The target is an MGMT family protein from Propionibacteriaceae.

Target sequence: MKAPTHQAPARPADVTVDLVLAAVDLVPEGRVVTYGDIAALVGTSARRVGTIMAQRGGEVSGWRVTNAQGGLPPHLLDLARKRWELEGIGWRDDRCLIRRHRADPLALAEAYDDLEH

Starting nanobody, numbered sequentially along the chain: QVQLQESGGGLVQPGGSLRLSCAASGDDFSRNNVGWYRQAPGHQRELVAVKKIYGRPKYTESVKGRFTISRDNARKMVYLQMNSLKPEDTAVYYCNAFKVNFWLPDGITENYWGQGTQVTVSS

The predicted pose of the binder on its target:
């Protein structure tokens, strides 16, 4: 059973953005997560994570965070494929092979819990 | 635009401590990554510490465990606490603020430097 964060009170919007970007920064090179994975870690919605990544994903390793199918917005796909190639992340057509490269959720959760806040 | 002004440099004996401060002015400071670089005479400017907007600070190997970078977004300040100073730490120290867009080839979209503050460690 997850910690009681599923009922955590709402946070100020700027704090949620910082936590999302901090969580994305923890994703190891060569690994990917979904918007939902980050949302579960931070205690927010996948939709909110998607909005944050659309606005500020360039400030972090945004190519490592995709929708559930391994996709990104169309205008970022060429750039994402270059980053995926450099990191050895497999991809096909317009998506990374997320089942093959998904970050270890336990390791990511431990790293997130270790952040000083 | 961001303007940066360092202070807190000076002369100190080996084993001593100094705290460098960097006052930022301008808009949007909280969305900049910050760092400290140093340059000794005859050497290239080298990274000392970087503190991204998020995540843990990173340090060059020679200062790990001795130096601590921190920031205060409300006061628009960046600090470098330097402990156990060695003669090898003698340099001009520069505060740096920068923004990145990892979707761009060169990555850095804005890059600001202070004028530097001298740190001298001598016996």
């Amino acid at each position: 059973m997850k910690a009681p964060t599923h009922q955590a009170p709402a946070r100020p919007a700027d704090v949620t953005v910082d936590l999302v970007l901090a969580a994305v920064d923890l994703v190891p090179e060569g690994r990917v997560v979904t918007y939902g994975d980050i949302a579960a870690l931070v205690g927010t919605s996948a939709r909110r994570v998607g909005t944050i990544m659309a606005q500020r994903g360039g400030e972090v390793s945004g190519w490592r965070v995709t929708n559930a199918q391994g996709g990104l917005p169309p205008h970022l796909l060429d750039l994402a494929r270059k980053r995926w190639e450099l990191e050895g992340i497999g991809w096909r057509d317009d998506r990374c092979l997320i089942r093959r490269h998904r970050a270890d959720p336990l390791a990511l959760a431990e790293a997130y819990d270790d952040l000083e806040h | 635009q961001v303007q940066l002004q360092e202070s807190g440099g000076g002369l100190v004996q080996p084993g001593g401590s100094l705290r460098l401060s960097c006052a930022a002015s301008g808009d949007d400071f909280s969305r900049n990554n910050v760092g400290w670089y140093r340059q000794a005479p005859g050497h290239q400017r080298e990274l000392v510490a970087v503190k991204k907007i998020y995540g843990r600070p990173k340090y060059t190997e020679s200062v790990k465990g001795r130096f601590t970078i921190s920031r205060d977004n409300a006061r628009k300040m960046v600090y470098l606490q330097m402990n156990s100073l060695k003669p090898e730490d003698t340099a001009v120290y520069y505060c740096n603020a920068f923004k990145v867009n990892f979707w761009l080839p060169d990555g850095i979209t804005e890059n600001y430097w202070g004028q530097g503050t001298q740190v001298t460690v001598s016996s």

All structures and changes in binding described here come from computation, and none has been measured.

Problem: What does V100->E, in the binder's CDR3, do to the starting design?

Solution: Predicted affinity is essentially unchanged, so the starting design remains the current lead. V100 rests against target E59, whereas the glutamate only grazes G58 and E59. The binder also loses K52's salt bridge to target D25 and Y54's hydrogen bond to the E59 backbone, surprisingly at no clear cost.

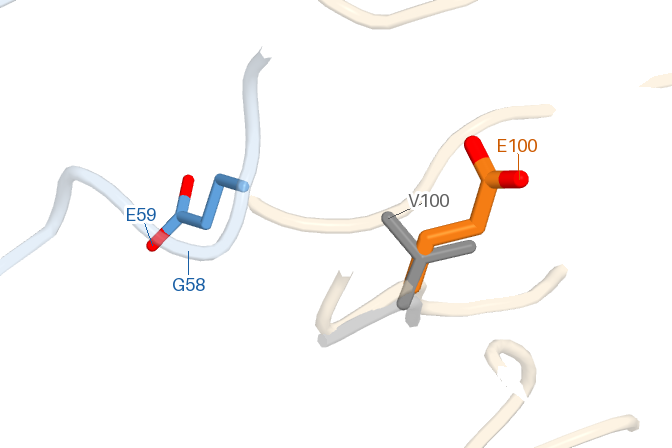
V100->E near target G58 and E59, with the old side chain in gray, the new one in orange and target residues in blue. Throughout, dashed lines are the polar contacts of just the one model drawn; the description keeps to bonds found in a majority of the models.

Problem: How do W103->K and L104->D fare together in CDR3?

Solution: The candidate scores far below the current lead. W103 lies against target G58, G62, W63, L76, L79 and A80, while L104 just brushes R83. With both replaced, no reliable pose emerges. A charge probably suits that largely nonpolar patch poorly, though the two mutations cannot be separated here.

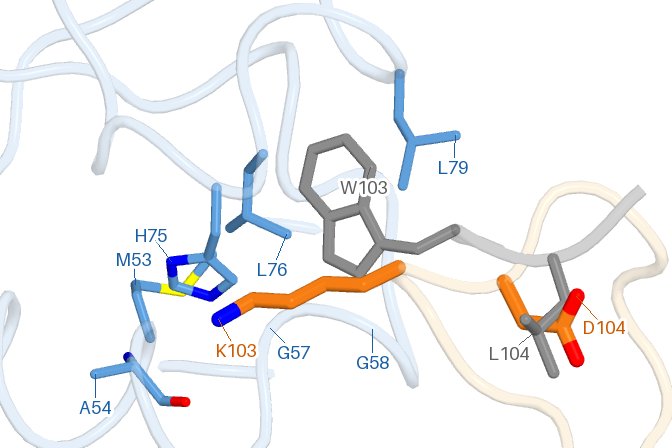
W103->K and L104->D, overlaid on the earlier pose, near target G57, G58, L76 and L79.

Problem: What happens when Y54->F removes a hydroxyl from CDR2?

Solution: Predicted affinity decreases. Y54 lies across target L21, A22, D25 and V60 and hydrogen bonds to the backbone of E59. Phenylalanine lacks that bond and settles against D18, L21 and A22 instead. In this setting, the hydroxyl may help hold the ring in place.

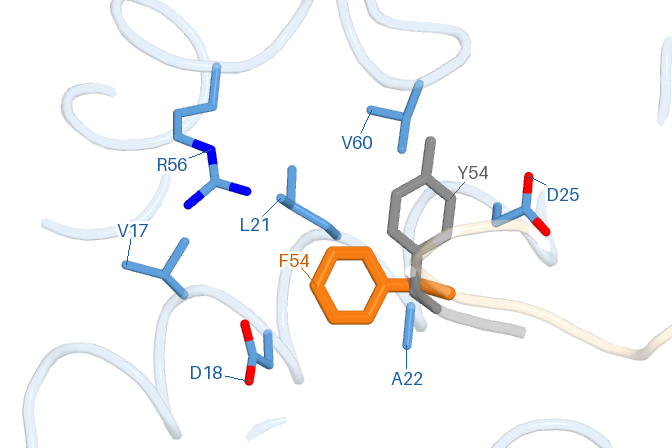
Y54->F among target D18, L21, A22, D25 and V60.

Problem: What is the effect of W103->T on its own?

Solution: It is computed to be strongly unfavorable, and the binder cannot be placed with confidence. Threonine is much too small to span the target surface from G58 and W63 to L76 and L79. This single mutation suggests that the broad tryptophan ring anchors the interface.

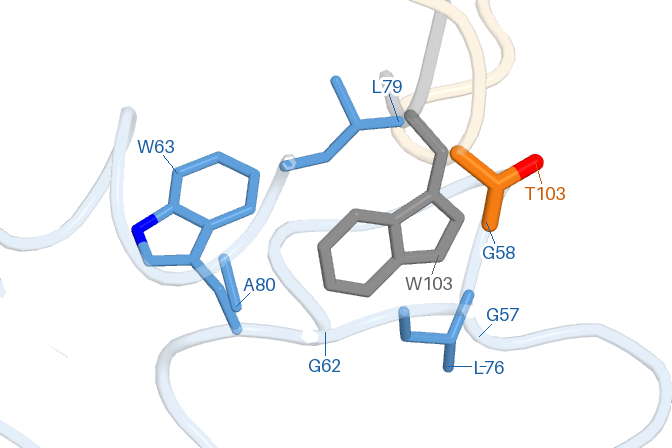
W103->T beside target G58, G62, W63, L76, L79 and A80.

Problem: How does the binder respond to V100->G?

Solution: This candidate scores below the current lead. Valine's contact with target E59 gives way to an uncertain pose. Since glutamate is tolerated with little contact, the likelier trouble is that glycine makes CDR3 too flexible.

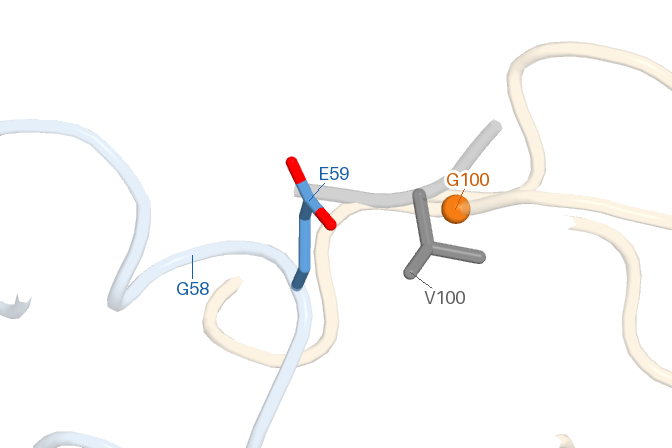
V100->G next to target G58 and E59.

Problem: What does a positive charge do in CDR2, through Y54->K?

Solution: The mutation is computed to be unfavorable. Lysine could in principle pair with target D25, but no dependable pose is found. A thin, charged chain is probably a poor substitute for a ring lying over L21, A22 and V60.

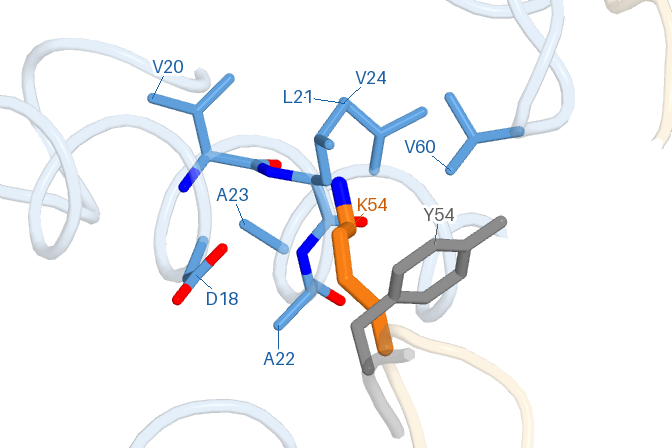
Y54->K, overlaid on the earlier pose, near target D18, L21, A22 and V60.

Problem: What comes of combining I53->R with Y54->F?

Solution: Predicted affinity increases, and this candidate becomes the current lead. I53 hardly reaches target R56 and E59, but arginine forms salt bridges with D18 and E59, despite the like charge of target R56 nearby. F54 covers L21, A22, D25 and V60 without tyrosine's hydrogen bond, and binder V100 eases away from E59. Because Y54->F alone is unfavorable, the arginine makes the difference between these two phenylalanine candidates, probably through its salt bridges.

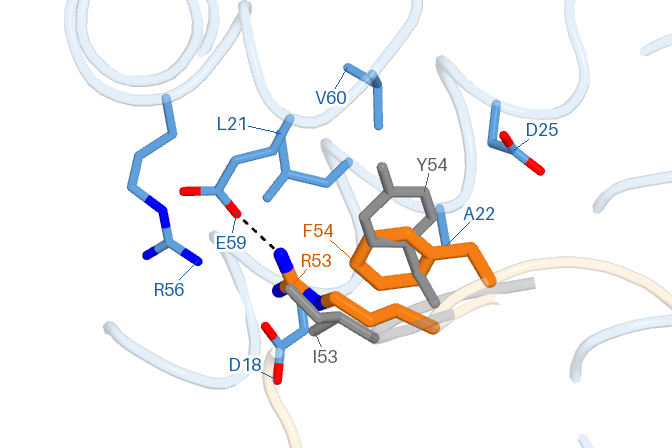
I53->R and Y54->F with target D18, L21, A22, D25, R56, E59 and V60.

Problem: How does V100->E fare with R53 and F54 in place?

Solution: It scores above the current lead and is carried forward. Valine and glutamate both barely reach target G58 and E59, so the contacts do not explain the gain. The same mutation is neutral in the starting design, a reminder that its effect depends on the rest of the binder.

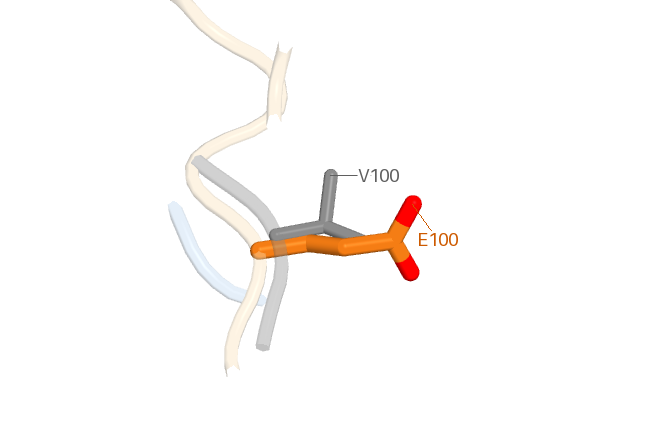
V100->E, with no target residue close enough to be drawn.

Problem: What does G55->K do in CDR2?

Solution: The mutation is computed to be favorable and joins the current lead, which now carries R53, F54, K55 and E100. Glycine only skims target D25, while lysine lies against it and forms a salt bridge. Unlike lysine at position 54, this one adds a partner for the acid while leaving the aromatic ring in place, which plausibly explains the gain.

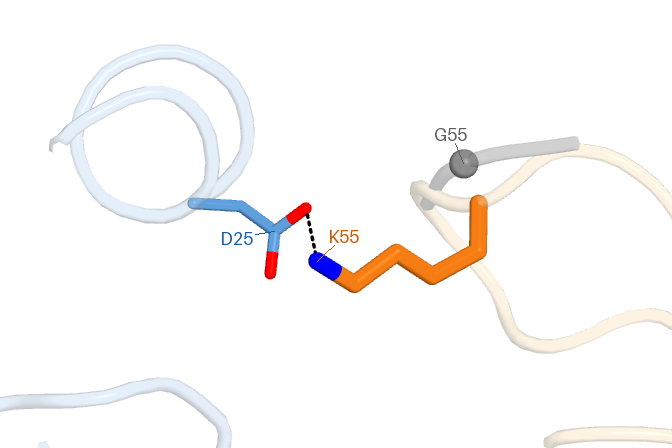
G55->K beside target D25.

Problem: How do R31->S in CDR1 and F54->I in CDR2 act together?

Solution: Predicted affinity decreases sharply. Binder R31 forms a salt bridge with target E59 and leans on target R56 despite their shared charge, whereas serine merely grazes R56. Isoleucine keeps L21 and A22 but loses D25 and V60. Both mutations shrink the interface, and either could be responsible.

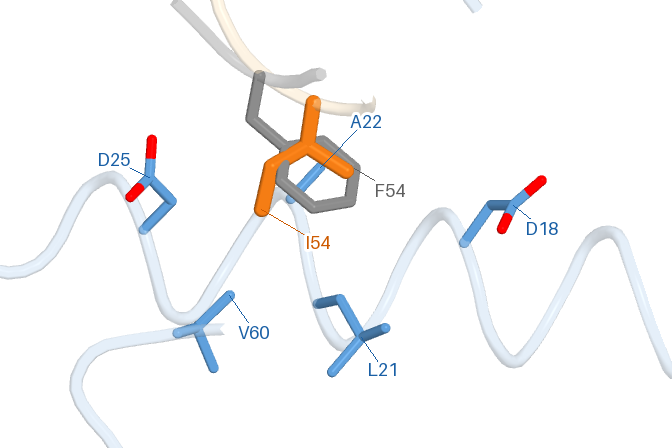
F54->I among target D18, L21, A22, D25 and V60.

Problem: What happens when F54->Y restores the original tyrosine?

Solution: The candidate scores far below the current lead. Tyrosine touches the same target residues as phenylalanine, L21, A22, D25 and V60, but its earlier hydrogen bond to the E59 backbone does not return. The contacts hardly account for so large a drop. One possibility is that, with binder R53 now engaging E59, the hydroxyl is left without a partner.

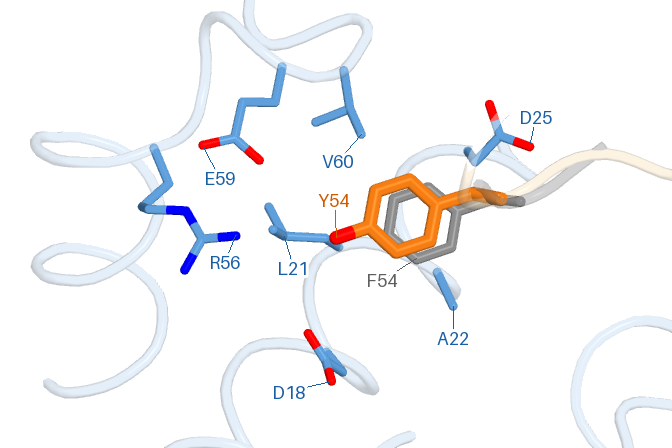
F54->Y with target L21, A22, D25, E59 and V60.

Problem: What about R31->S together with R56->N in the binder's own CDR2?

Solution: The pair is computed to be unfavorable. S31 hydrogen bonds to target R56 but gives up the salt bridge with E59. Binder position 56 makes no lasting target contact as either arginine or asparagine. The lost salt bridge is a plausible cause, although an indirect effect of R56->N cannot be excluded.

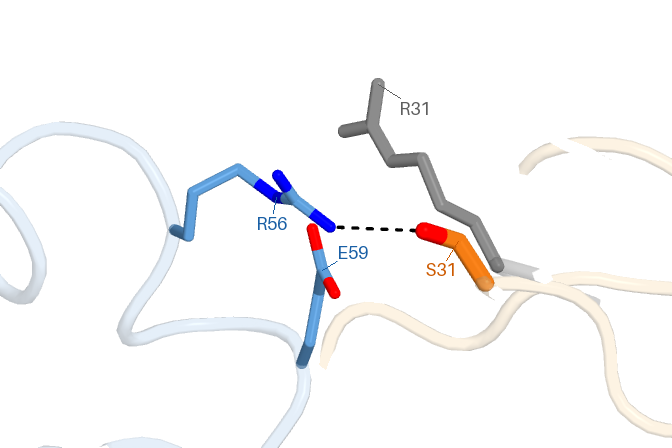
R31->S near target R56 and E59.

Problem: How does the design take R31->F in CDR1 with N101->G in CDR3?

Solution: Predicted affinity decreases steeply, and no trustworthy pose remains. Phenylalanine cannot replace R31's salt bridge to target E59. N101 has only a glancing contact with G58, but glycine there could loosen the loop that presents binder F102 and W103. Their separate contributions are unknown.

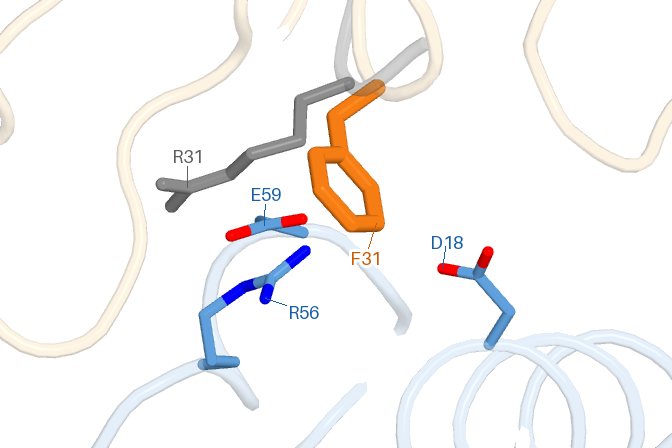
R31->F, overlaid on the earlier pose, near target D18, R56 and E59.

Problem: What does the smaller hydrophobic side chain of F54->V do?

Solution: It scores well below the current lead, by a large margin. Of phenylalanine's contacts with target L21, A22, D25 and V60, valine retains only A22, and binder R53 loses its salt bridge to D18. Being nonpolar is apparently not enough, and the ring's size may also help position its neighbor.

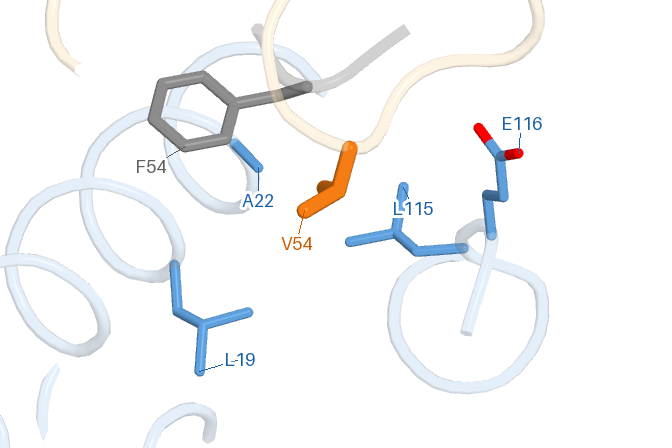
F54->V, with the old binder overlaid on the new pose, near target L19, A22, L115 and E116.

Problem: What follows from F54->S in CDR2 plus L104->V in CDR3?

Solution: The combination is computed to be highly unfavorable. S54 touches and hydrogen bonds to target D25 but leaves L21, A22 and V60, while V104 loses leucine's faint contact with R83. Binder R53 moves away from target D18, R56 and E59 to pair with D25. Binder S30 gains a hydrogen bond to D18, and R31 meets V17. These new contacts suggest a shifted interface that fails to make up for the old one, though neither mutation is isolated.

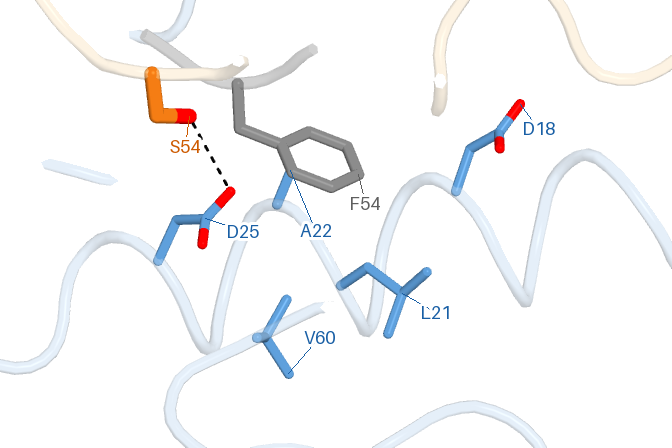
F54->S among target D18, L21, A22, D25 and V60.

Problem: What is the result of N101->R with W103->M in CDR3?

Solution: This candidate lands far below the current lead in score, with its pose unresolved. Methionine is hydrophobic but lacks the flat face that tryptophan lays against target G58, G62, W63 and the nearby leucines. That fits the other replacements of W103, but the arginine, introduced where N101 skims G58, may also contribute.

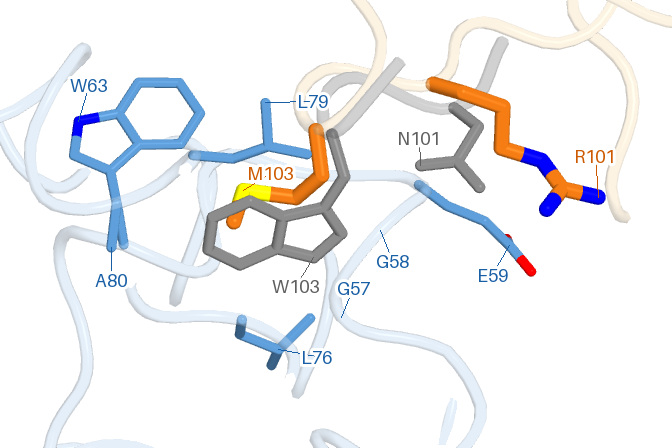
N101->R and W103->M near target G58, E59, W63, L76, L79 and A80.

Problem: How does F102->S affect the CDR3 loop?

Solution: Predicted affinity decreases. Serine preserves the backbone hydrogen bonds to target G58 and R83, still touches W63, and adds hydrogen bonds to the backbones of G58 and V60. However, phenylalanine's packing against E59 and V60 disappears, as does binder W103's against G58. The added polar bonds seem to be worth less than the surface the ring covers.

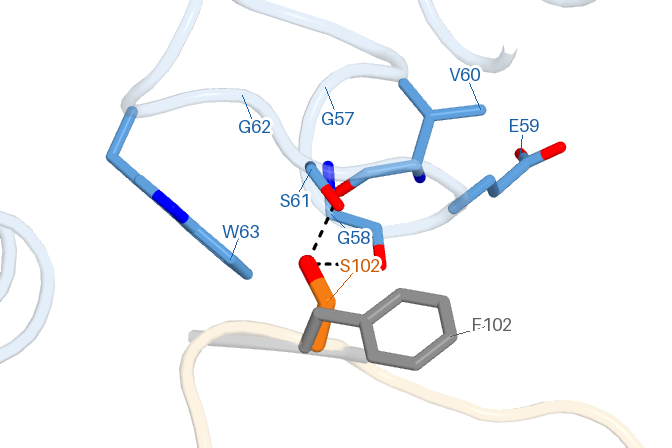
F102->S beside target G58, E59, V60 and W63.

Problem: What does the polar amide of F54->N bring to CDR2?

Solution: The mutation is computed to be very unfavorable. Asparagine trades the ring's packing for hydrogen bonds to target D25, including its backbone. Binder R53 leaves target R56 and exchanges its D18 and E59 salt bridges for one with D25 and a hydrogen bond to the E59 backbone, while binder R31 pairs with D18. As with serine, the charged partners reshuffle, suggesting that the ring keeps CDR2 in register.

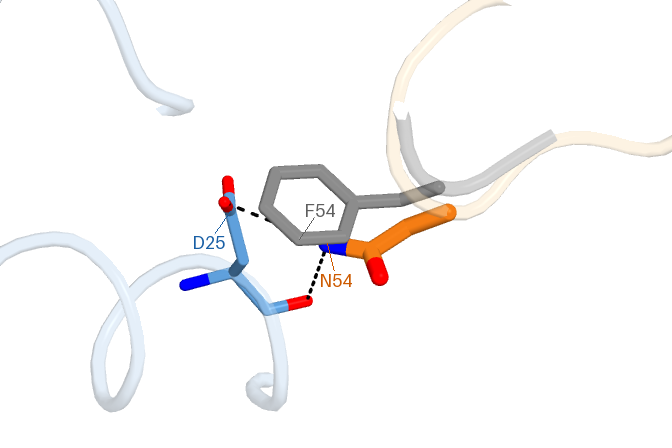
F54->N, with the old binder overlaid on the new pose, beside target D25.

Problem: How does a larger side chain in CDR3, from N101->Y, fare?

Solution: It scores below the current lead. Tyrosine sits against target G58, which asparagine only brushes, and binder W103 gains a hydrogen bond to the G57 backbone and another from its own backbone to R83. Meanwhile, binder R53 loses its salt bridge with D18. A closer fit at CDR3 may come at the expense of CDR2.

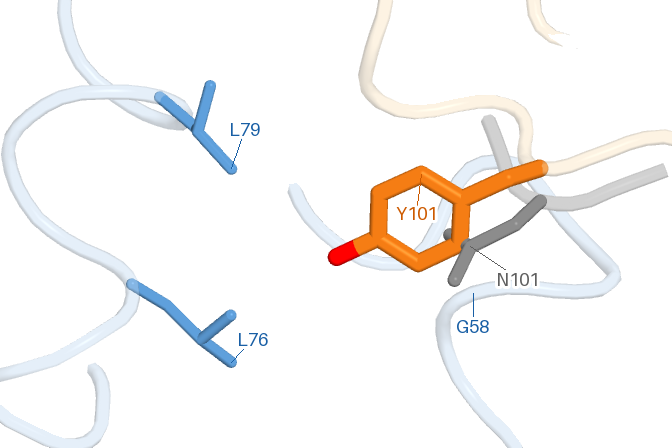
N101->Y near target G58, L76 and L79.

The best design overall carries I53->R, Y54->F, G55->K and V100->E. It scores far above the starting nanobody, and its predicted interface is moderately confident.

Final sequence: QVQLQESGGGLVQPGGSLRLSCAASGDDFSRNNVGWYRQAPGHQRELVAVKKRFKRPKYTESVKGRFTISRDNARKMVYLQMNSLKPEDTAVYYCNAFKENFWLPDGITENYWGQGTQVTVSS

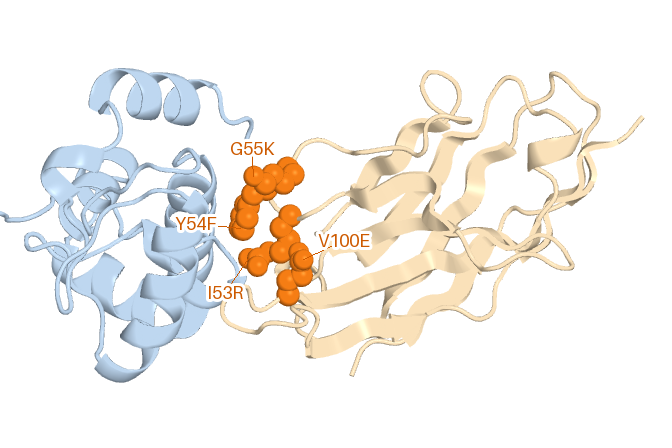
The final complex, with the target in pale blue, the binder in pale orange and the side chains that differ from the start as orange spheres.

Against this target, the predictions favor aromatic side chains flanked by positive charges. In CDR3, W103 covers the target patch formed by G58, G62, W63, L76, L79 and A80, and every candidate that replaces it scores far lower. F102 adds packing against target E59, V60 and W63, while its backbone bonds to G58 and R83. In CDR2, position 54 needs a ring over target L21, A22, D25 and V60, with phenylalanine preferred to tyrosine once R53, K55 and E100 are present.

Around those rings, the predictions favor long basic side chains that reach the target's acids: R53 for D18 and E59, and K55 for D25. R31 also pairs with E59 and looks worth keeping, although it is never mutated alone. E100 helps in the improved binder for reasons its contacts do not reveal.

The changes to avoid are small or polar replacements for the rings, a charge at position 54, glycine at position 100 and tyrosine at position 101. Extra hydrogen bonds do not raise predicted affinity here when they come with lost aromatic packing or lost R53 salt bridges.